# Reading a nanobody interface on A-type ATP synthase subunit E

An arginine near the end of a helix stands out at this site on A-type ATP synthase subunit E from Methanococcales, its long, charged side chain lying close to a patch of leucines and isoleucines. The binder is a nanobody of 117 residues. All structures and binding effects described here come from computation, and none has been measured.

Target sequence: MGVDKIKSKILDDAKAEANKIISEAEAEKAKILEKAKEEAEKRKAEILKKGEKEAEMTKSRIISEAKLEAKKKLLEAKEEIIEMAINKLKEELVKLPEQPEYKDKLIKLIKDGAISLGGGELIVRLNKRDMELIDDSTLWNLEKEVENATKKVTVLKKGEPVDIAGGCIIETADGLKSLDNSLEAIFNRNLNVIRARITEKLF

Starting nanobody: QVQLQESGGGLVQPGGSLRLSCAASGSISGIPMVGWYRQAPGKQREPVAISILGLISLYAEPVKGRFTISRDNAQNKVYLQMNSLKPEDTAVYYCWLAGPSPGSDSWGQGTQVTVSS

The predicted pose of the binder on its target:
Amino acid sequence: MGVDKIKSKILDDAKAEANKIISEAEAEKAKILEKAKEEAEKRKAEILKKGEKEAEMTKSRIISEAKLEAKKKLLEAKEEIIEMAINKLKEELVKLPEQPEYKDKLIKLIKDGAISLGGGELIVRLNKRDMELIDDSTLWNLEKEVENATKKVTVLKKGEPVDIAGGCIIETADGLKSLDNSLEAIFNRNLNVIRARITEKLF
Amino acid sequence: QVQLQESGGGLVQPGGSLRLSCAASGSISGIPMVGWYRQAPGKQREPVAISILGLISLYAEPVKGRFTISRDNAQNKVYLQMNSLKPEDTAVYYCWLAGPSPGSDSWGQGTQVTVSS
């Protein structure tokens, strides 16, 4: 074996070791890059998922707030319409004594009130205008109608005038019971039911 | 729950008149709103006339001046006088009493009104 053959073997062994070092370094480089790529993709996915969640929450909040505001505005508009309808009913009620049908309605109010008090000896109080509108023959007919409905002998007498816009106040002769069937009292007694039913019918 | 029975429906010529009657099984004197609704074939039930407290009467625009609602609390009856009847008035007419809340209304079975030449 010559010296040149030994030198050649030493150089070949050094190249093999160098190639092994380079190959291991390239494998470690590839491993580092792959790990960084996986981390970047994981972080990208996390950022997108968080952003999508936040966007959906913001969307839901905006829609919910818009729905609430629209509902609030609708309720406010309904309330105004209801108050207008109530005020129109009040205006019609104030005008009722001026209408040709008022006498017949007043007669019915007296009858219904007398029946509600159970008949017997009753005092009917009216305003000064209506005292002239309801004559004795009208009261005599009402006595008979109330007697038939209550099965009780009934006497209807006019009392002292009362300061009401219309309708009547009916009192028992003993003063123990009274019924306020004035137009104002009837409306006020029924206002909550009327308001509720107007609300349903308008909407 | 008050039961309601309508009567007075039928067949009538255009320009004719009918009087509907509604008999209630109990007292109506404490009921603030009573009325009549109608339902034509293929249409929704609609209000025709409403009496409020027996003092104020409200009418649907097509029947204003032709129909008159009244009530008799002593006899527990509600009436609808229908004059100058038109073919468009053909419907089943229902008596209605308002309950204290929307779900508590009383309705009749209905009576057929037919206006035909």

Residues are numbered sequentially along each chain, without an antibody numbering scheme. At the start, the nanobody's CDR2 loop lies against the hydrophobic patch, while CDR3 meets the arginine, target Arg197. Mutations always refer to the binder. Each variant is built on the reference, meaning the best design so far, and compared with it.

## The CDR2 tip and the leucine patch

What is the expected affinity change for the p.Ile56Asn variant? A large decrease. Binder Ile56 rests against target Leu89, Glu92 and Leu93, whereas asparagine only grazes them. A shorter, polar side chain probably covers these leucines poorly.

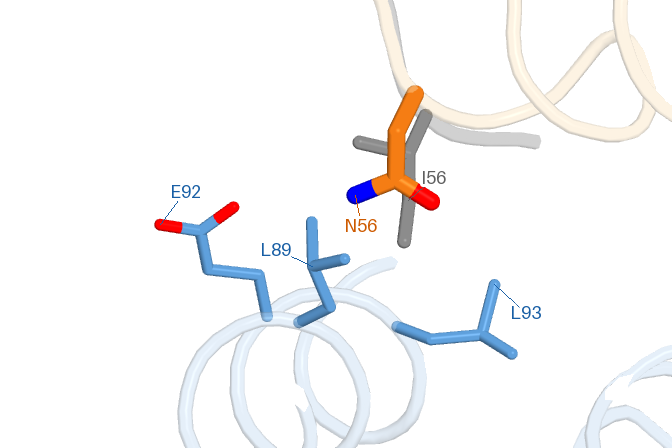
The p.Ile56Asn mutation beside target Leu89, Glu92 and Leu93, with the old side chain gray, the new one orange and target residues blue. Each close-up shows one of several predicted models, with close polar atoms joined by dashes; the description keeps to bonds found in a majority of the models.

Assume p.Leu55Phe and p.Asp105Met are introduced. Is binding predicted to drop? Yes, sharply. In the reference, binder Leu55 nestles among target Leu93, Leu96, Leu109, Leu183 and Ile186, and binder Asp105 forms a salt bridge with target Arg197. The variant cannot be placed reliably. Methionine cannot supply that charge pairing, but the larger ring at 55 may also contribute.

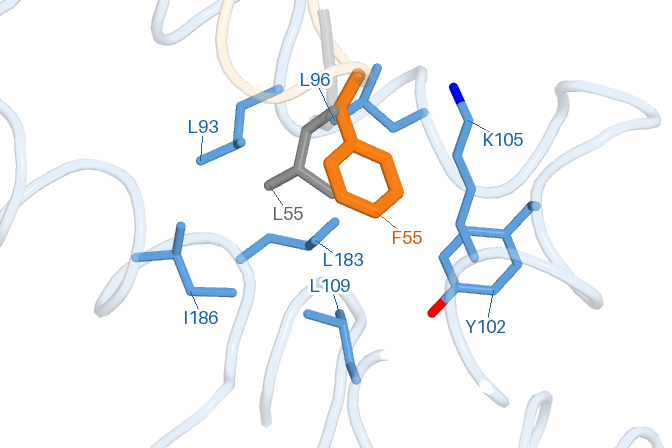
The p.Leu55Phe mutation with target Leu93, Leu96, Leu109, Leu183 and Ile186.

Will the target be bound less tightly after p.Pro32Leu, p.Ile56Leu and p.Pro102Thr? Yes, much less tightly, the prediction says. Binder Pro32 in CDR1 normally meets target Asn190 and Val193, Ile56 covers the leucine patch, and Pro102 touches target Glu200. No dependable binding arrangement emerges. Removing prolines could loosen the loops, and leucine branches differently from isoleucine, but these effects cannot be separated.

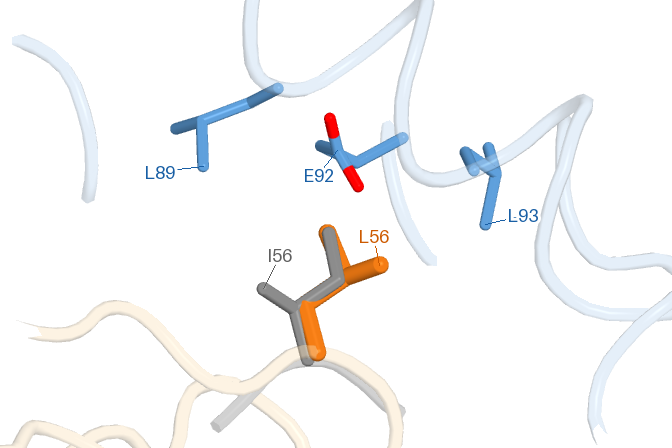
The p.Ile56Leu mutation with target Leu89, Glu92 and Leu93.

## CDR3, CDR1 and the arginine helix

Is the p.Ala98Val variant a stronger or weaker binder than the reference? Stronger, as modelled, and it becomes the new reference. Both side chains lie against target Arg197. With valine, the backbone of binder Gly99 gains a hydrogen bond to that arginine, while binder Pro102 eases away from target Glu200. The benefit may come from how the loop settles in this design.

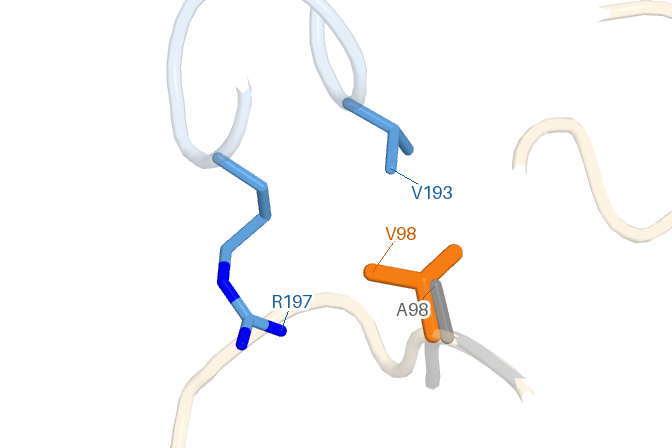
The p.Ala98Val mutation with target Val193 and Arg197.

Do p.Pro32Leu, p.Ile52Val and p.Ser101Arg make this a better binder? No, a worse one by prediction. Binder Leu32 adds contact with target Ile194, and Val52 settles against target Leu89. However, binder Arg101 loses the backbone hydrogen bond that serine makes to target Arg197, and binder Tyr37 loses its hydrogen bond to target Lys201. Bringing positive charges together is one plausible cost.

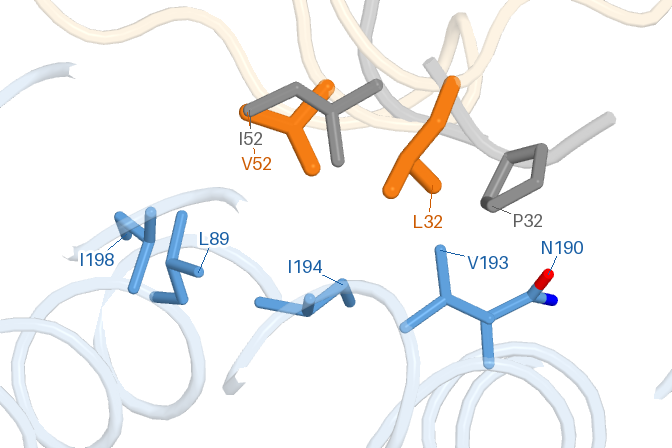
The p.Pro32Leu and p.Ile52Val mutations with target Leu89, Asn190, Val193, Ile194 and Ile198.

Is the variant with p.Gly99Lys, p.Ser101Ala and p.Pro102Tyr a stronger binder? No, it is predicted to be far weaker. The backbone hydrogen bonds from binder positions 99 and 101 to target Arg197 both disappear. The new lysine only brushes the target, and the alanine and tyrosine find no lasting contact. Replacing glycine and proline may reshape CDR3, and the lysine may be repelled by the arginine.

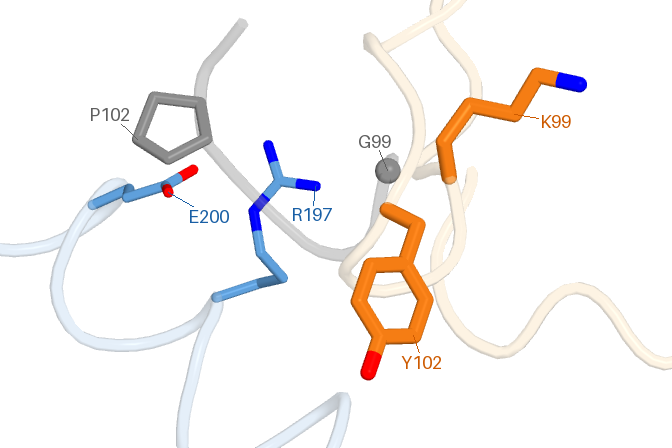
The p.Gly99Lys and p.Pro102Tyr mutations with target Arg197 and Glu200.

## The pocket around binder positions 55 and 56

What affinity change is expected with p.Leu55Tyr, p.Ile56Thr and p.Leu58Trp? A large decrease. In the reference, binder Leu55 occupies its hydrophobic pocket and hydrogen-bonds through its backbone to target Lys105, Ile56 contacts target Glu92 and Leu93, and Leu58 skims target Leu202. The variant's position is uncertain. Hydroxyl groups at 55 and 56 may suit this oily surface poorly, though the bulky tryptophan could also matter.

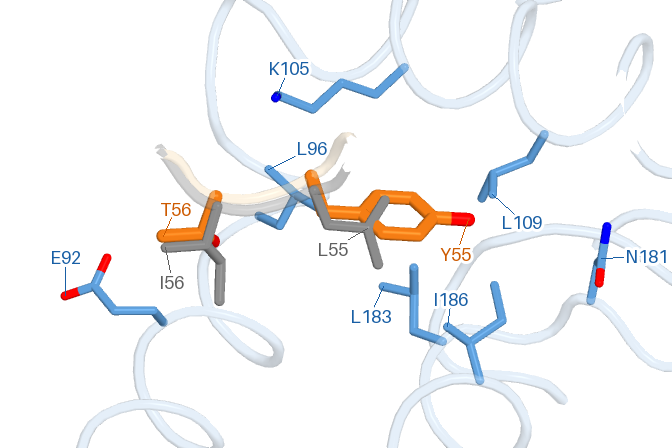
The p.Leu55Tyr and p.Ile56Thr mutations, overlaid on the reference pose, with target Glu92, Leu96, Lys105, Leu109 and Leu183.

Suppose p.Gly30Pro, p.Leu55Phe and p.Ser101Gly are made together. Is binding predicted to drop? Yes, steeply. Binder position 30 stays at the fringe of target Asn190, and Gly101 keeps the backbone hydrogen bond to target Arg197. The conspicuous change is at binder Phe55, which retains only target Leu93 and loses the bond to target Lys105. Leaving the pocket probably hurts, although the ring alone cannot be blamed.

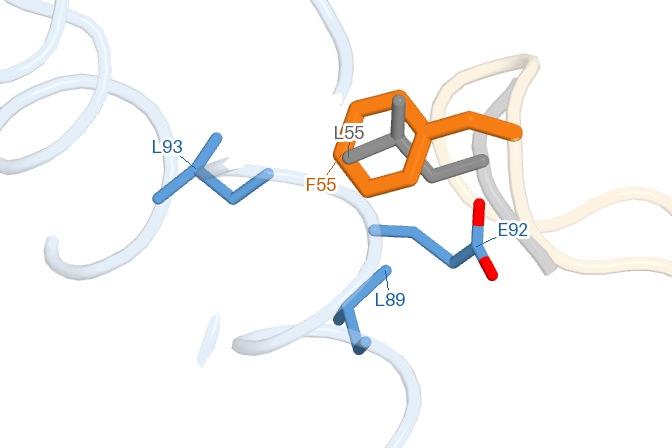
The p.Leu55Phe mutation with target Leu89, Glu92 and Leu93, the old binder overlaid on the new pose.

Will the target be held less tightly after p.Ile56Leu and p.Asp105Lys? Yes, far less tightly in the model, which finds no trustworthy pose. Binder Ile56 normally adjoins target Glu92 and Leu93, and binder Asp105 pairs with target Arg197. Lysine would turn that attraction into repulsion, a likely penalty whatever leucine does at 56.

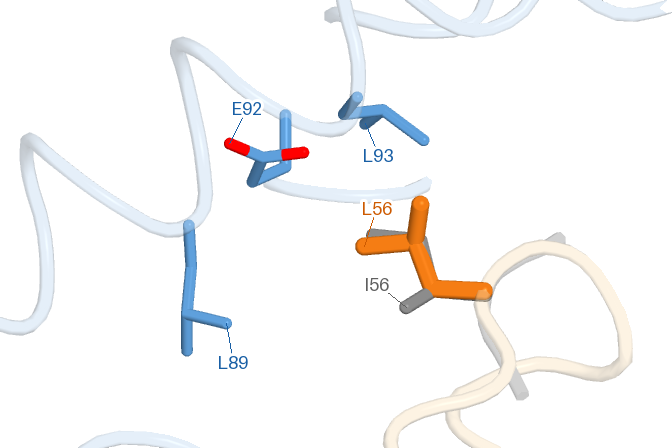
The p.Ile56Leu mutation beside target Leu89, Glu92 and Leu93.

Is the variant with p.Leu55Ala, p.Ile56Trp and p.Pro102Gln stronger or weaker than the reference? Much weaker, by prediction, with no reliable placement. Alanine would leave the pocket of binder Leu55 largely empty, and tryptophan might crowd target Glu92 and Leu93. Binder Pro102 has little target contact to lose, but could help shape CDR3.

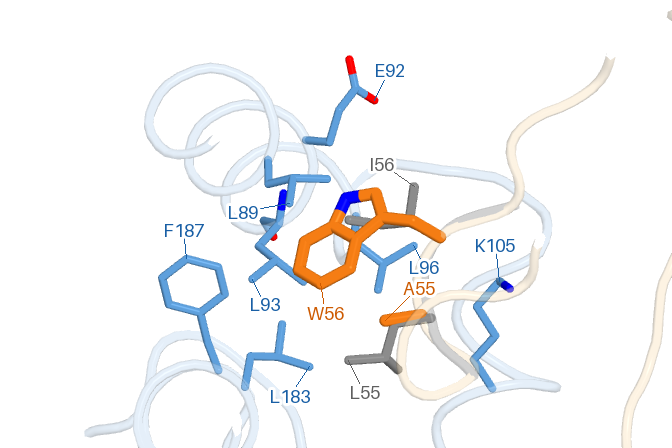
The p.Leu55Ala and p.Ile56Trp mutations, overlaid on the reference pose, with target Leu89, Glu92, Leu93, Leu96 and Leu183.

## The face around target Ile194 and Arg197

Does p.Val98Glu make this a better binder? No, a far worse one is predicted. Glutamate lies against target Arg197 as valine does, but forms no salt bridge with it. Meanwhile, binder Pro32, Ile50 and Asn73 lose their packing against target Asn190, Lys201 and Asp112, respectively. A charge partly buried without a well-placed partner may be the problem.

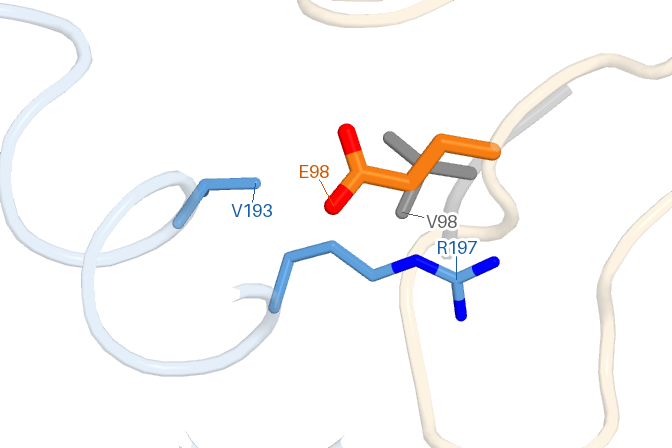
The p.Val98Glu mutation with target Val193 and Arg197.

Is the p.Ile52Ala variant a stronger binder? No, it is computed to be much weaker. Binder Ile52 only lightly contacts target Leu89, Ile194 and Ile198, and alanine just reaches Leu89. Binder Tyr37 also loses its hydrogen bond to target Lys201, though some packing is gained elsewhere. Such light contacts hardly explain so large an effect, so bulk at 52 may also support CDR2.

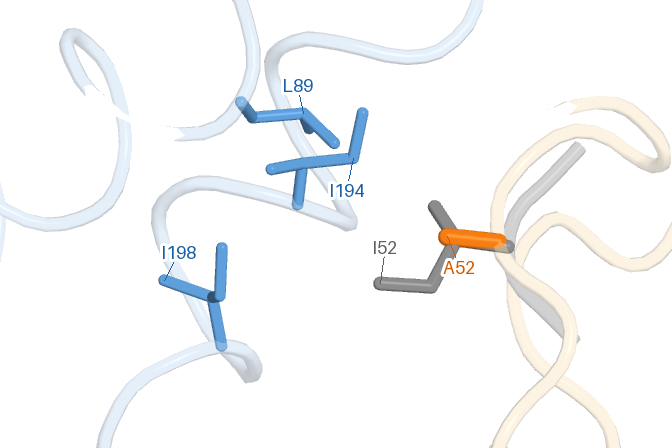
The p.Ile52Ala mutation with target Leu89, Ile194 and Ile198.

What is the expected affinity change for p.Met33Ile with p.Leu53Val? An increase, and this variant becomes the reference. Binder position 33 shifts from target Arg197 to Ile194. Binder Val53 keeps target Ile186 and Asn190 but gives up Phe187 and Ile194. Binder Ile52 closes in on target Ile194, and binder Arg71 gains a backbone hydrogen bond with target Lys108, although the bond from binder Tyr37 is lost. The compact, branched side chains may together let the loops sit closer.

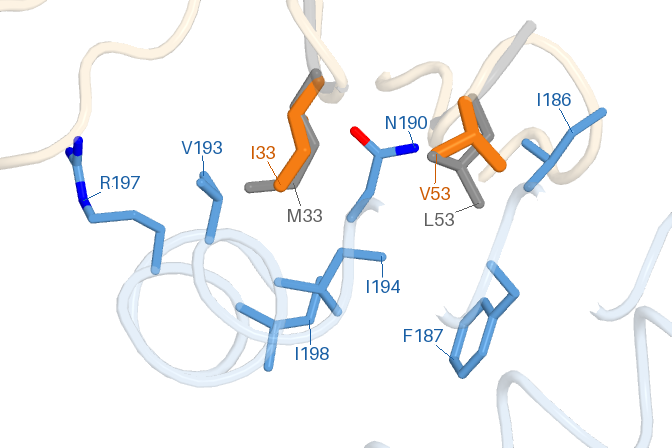
The p.Leu53Val and p.Met33Ile mutations with target Ile186, Phe187, Asn190, Ile194 and Arg197.

Assume p.Val98Ala is introduced. Is binding predicted to drop? No, it is predicted to stay about level, and the reference keeps valine. Alanine still touches target Arg197. Binder Ile33 gains contact with that arginine and binder Ile56 with target Phe187, while binder Asp105 loses a salt bridge to target Lys201. Valine's earlier advantage seems to depend on its neighbors.

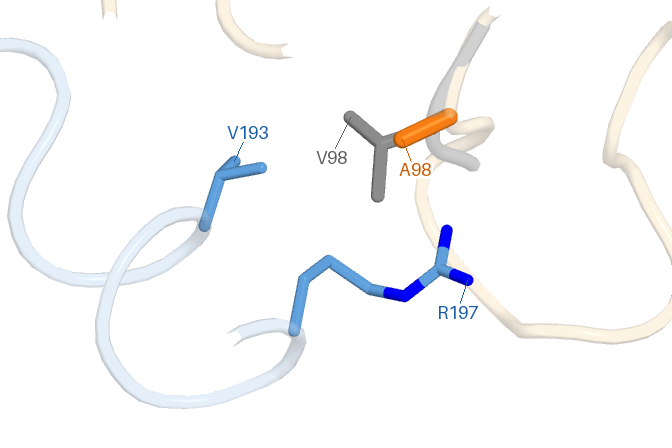
The p.Val98Ala mutation with target Val193 and Arg197.

## CDR2 and the target's terminal loop

Will the target be bound less tightly after p.Leu55Phe, p.Leu58Arg and p.Pro100Val? Yes, less tightly, as computed. Here binder Phe55 keeps the pocket contacts, Arg58 gains a salt bridge with target Glu92 and meets Phe203, and Val100 remains peripheral. Binder Arg71 loses its bond with target Lys108. These mostly favorable contacts leave the decline unexplained.

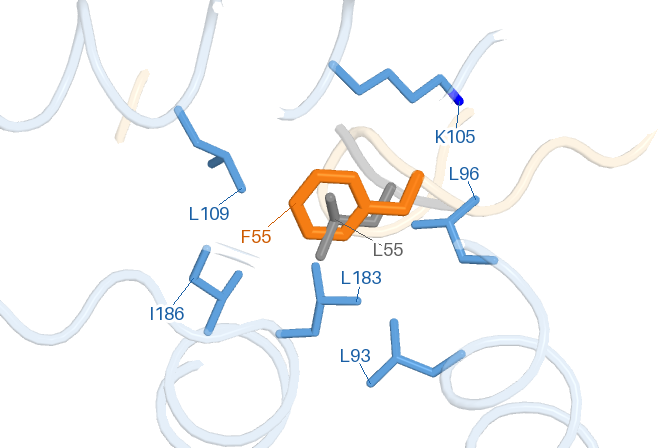
The p.Leu55Phe mutation with target Leu93, Leu96, Lys105, Leu109, Leu183 and Ile186.

Is the variant with p.Ile52Tyr, p.Leu58His and p.Val98Ala stronger or weaker than the reference? Stronger by prediction, and it is carried forward. Binder Tyr52 keeps target Leu89 and trades Ile194 for Ile198 and Phe203. Where Leu58 makes only glancing contact, binder His58 hydrogen-bonds to target Glu92 and leans on Leu202 and Phe203. Binder Pro47 also meets target Lys201 and Leu202, although binder Trp96, Ser101 and Asp105 each lose an interaction. Since p.Val98Ala alone is neutral, the gain probably comes from one or both rings engaging the target's loop.

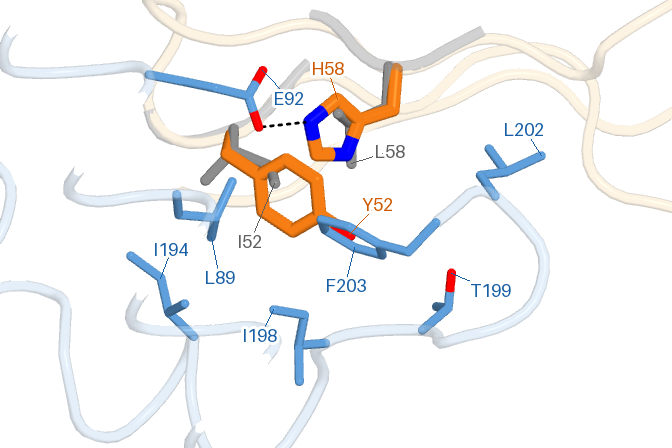
The p.Ile52Tyr and p.Leu58His mutations with target Leu89, Glu92, Ile198, Leu202 and Phe203.

Do p.His58Leu, p.Ala98Leu and p.Ser101Pro make this a better binder? No, the prediction is far worse, and the pose is doubtful. Leucine cannot reproduce the hydrogen bond from binder His58 to target Glu92. Binder Leu98 may crowd target Arg197, and proline at 101, where serine now only grazes that arginine, could distort CDR3.

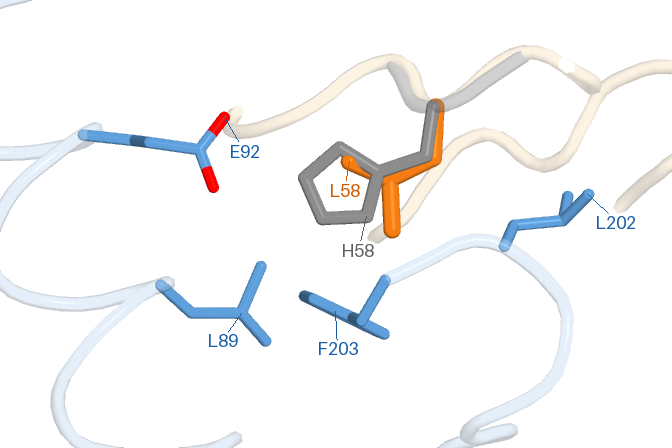
The p.His58Leu mutation, overlaid on the reference pose, with target Leu89, Glu92, Leu202 and Phe203.

Is the variant with p.Tyr52Phe and p.Leu55His a stronger binder? No, it is modelled as far weaker, without a credible pose. Phenylalanine retains the ring that binder Tyr52 sets against target Leu89, Ile198 and Phe203. A polar histidine in the hydrophobic pocket of binder Leu55 is the likelier cause, though neither mutation is tested alone.

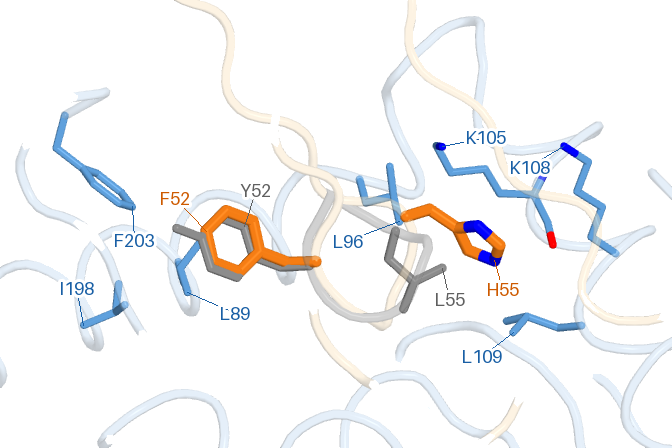
The p.Leu55His and p.Tyr52Phe mutations, overlaid on the reference pose, with target Leu89, Leu96, Leu109, Ile198 and Phe203.

## The whole interface

The best design carries p.Met33Ile, p.Ile52Tyr, p.Leu53Val and p.Leu58His, with position 98 back at alanine. It is predicted to bind far better than the starting nanobody, and its interface is modelled with confidence.

Final nanobody: QVQLQESGGGLVQPGGSLRLSCAASGSISGIPIVGWYRQAPGKQREPVAISYVGLISHYAEPVKGRFTISRDNAQNKVYLQMNSLKPEDTAVYYCWLAGPSPGSDSWGQGTQVTVSS

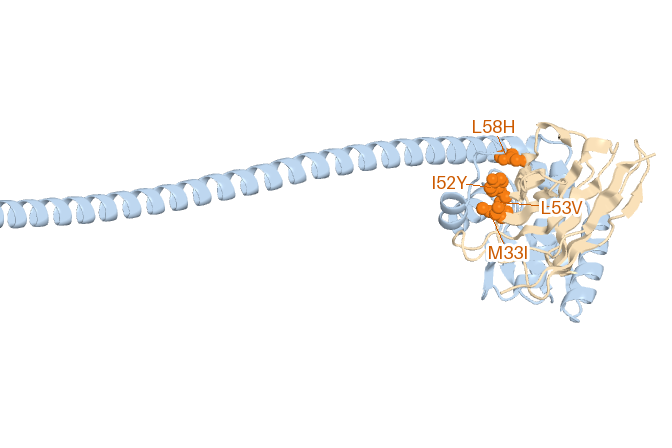
The final complex, with the target pale blue, the binder pale orange and side chains that differ from the start shown as orange spheres.

The predictions favor an aliphatic CDR2 tip, with binder Leu55 in the pocket lined by target Leu93, Leu96, Leu109, Leu183 and Ile186, and binder Ile56 against target Leu89 and Leu93. Every variant altering either position fares worse, though only p.Ile56Asn is tested alone. Beside the tip, they favor binder Tyr52 and His58 together, covering the target's loop and offering a hydrogen bond to target Glu92. The compact pair of binder Ile33 and Val53 suits the helix bearing target Ile186 and Ile194.

Around target Arg197, the predictions favor alanine or valine at binder position 98, a backbone hydrogen bond from binder Gly99 and a negative charge at binder position 105. They argue against polar or bulky replacements at the CDR2 tip, alanine at 52, glutamate at 98 and, less certainly, new positive charges in CDR3 facing the arginine.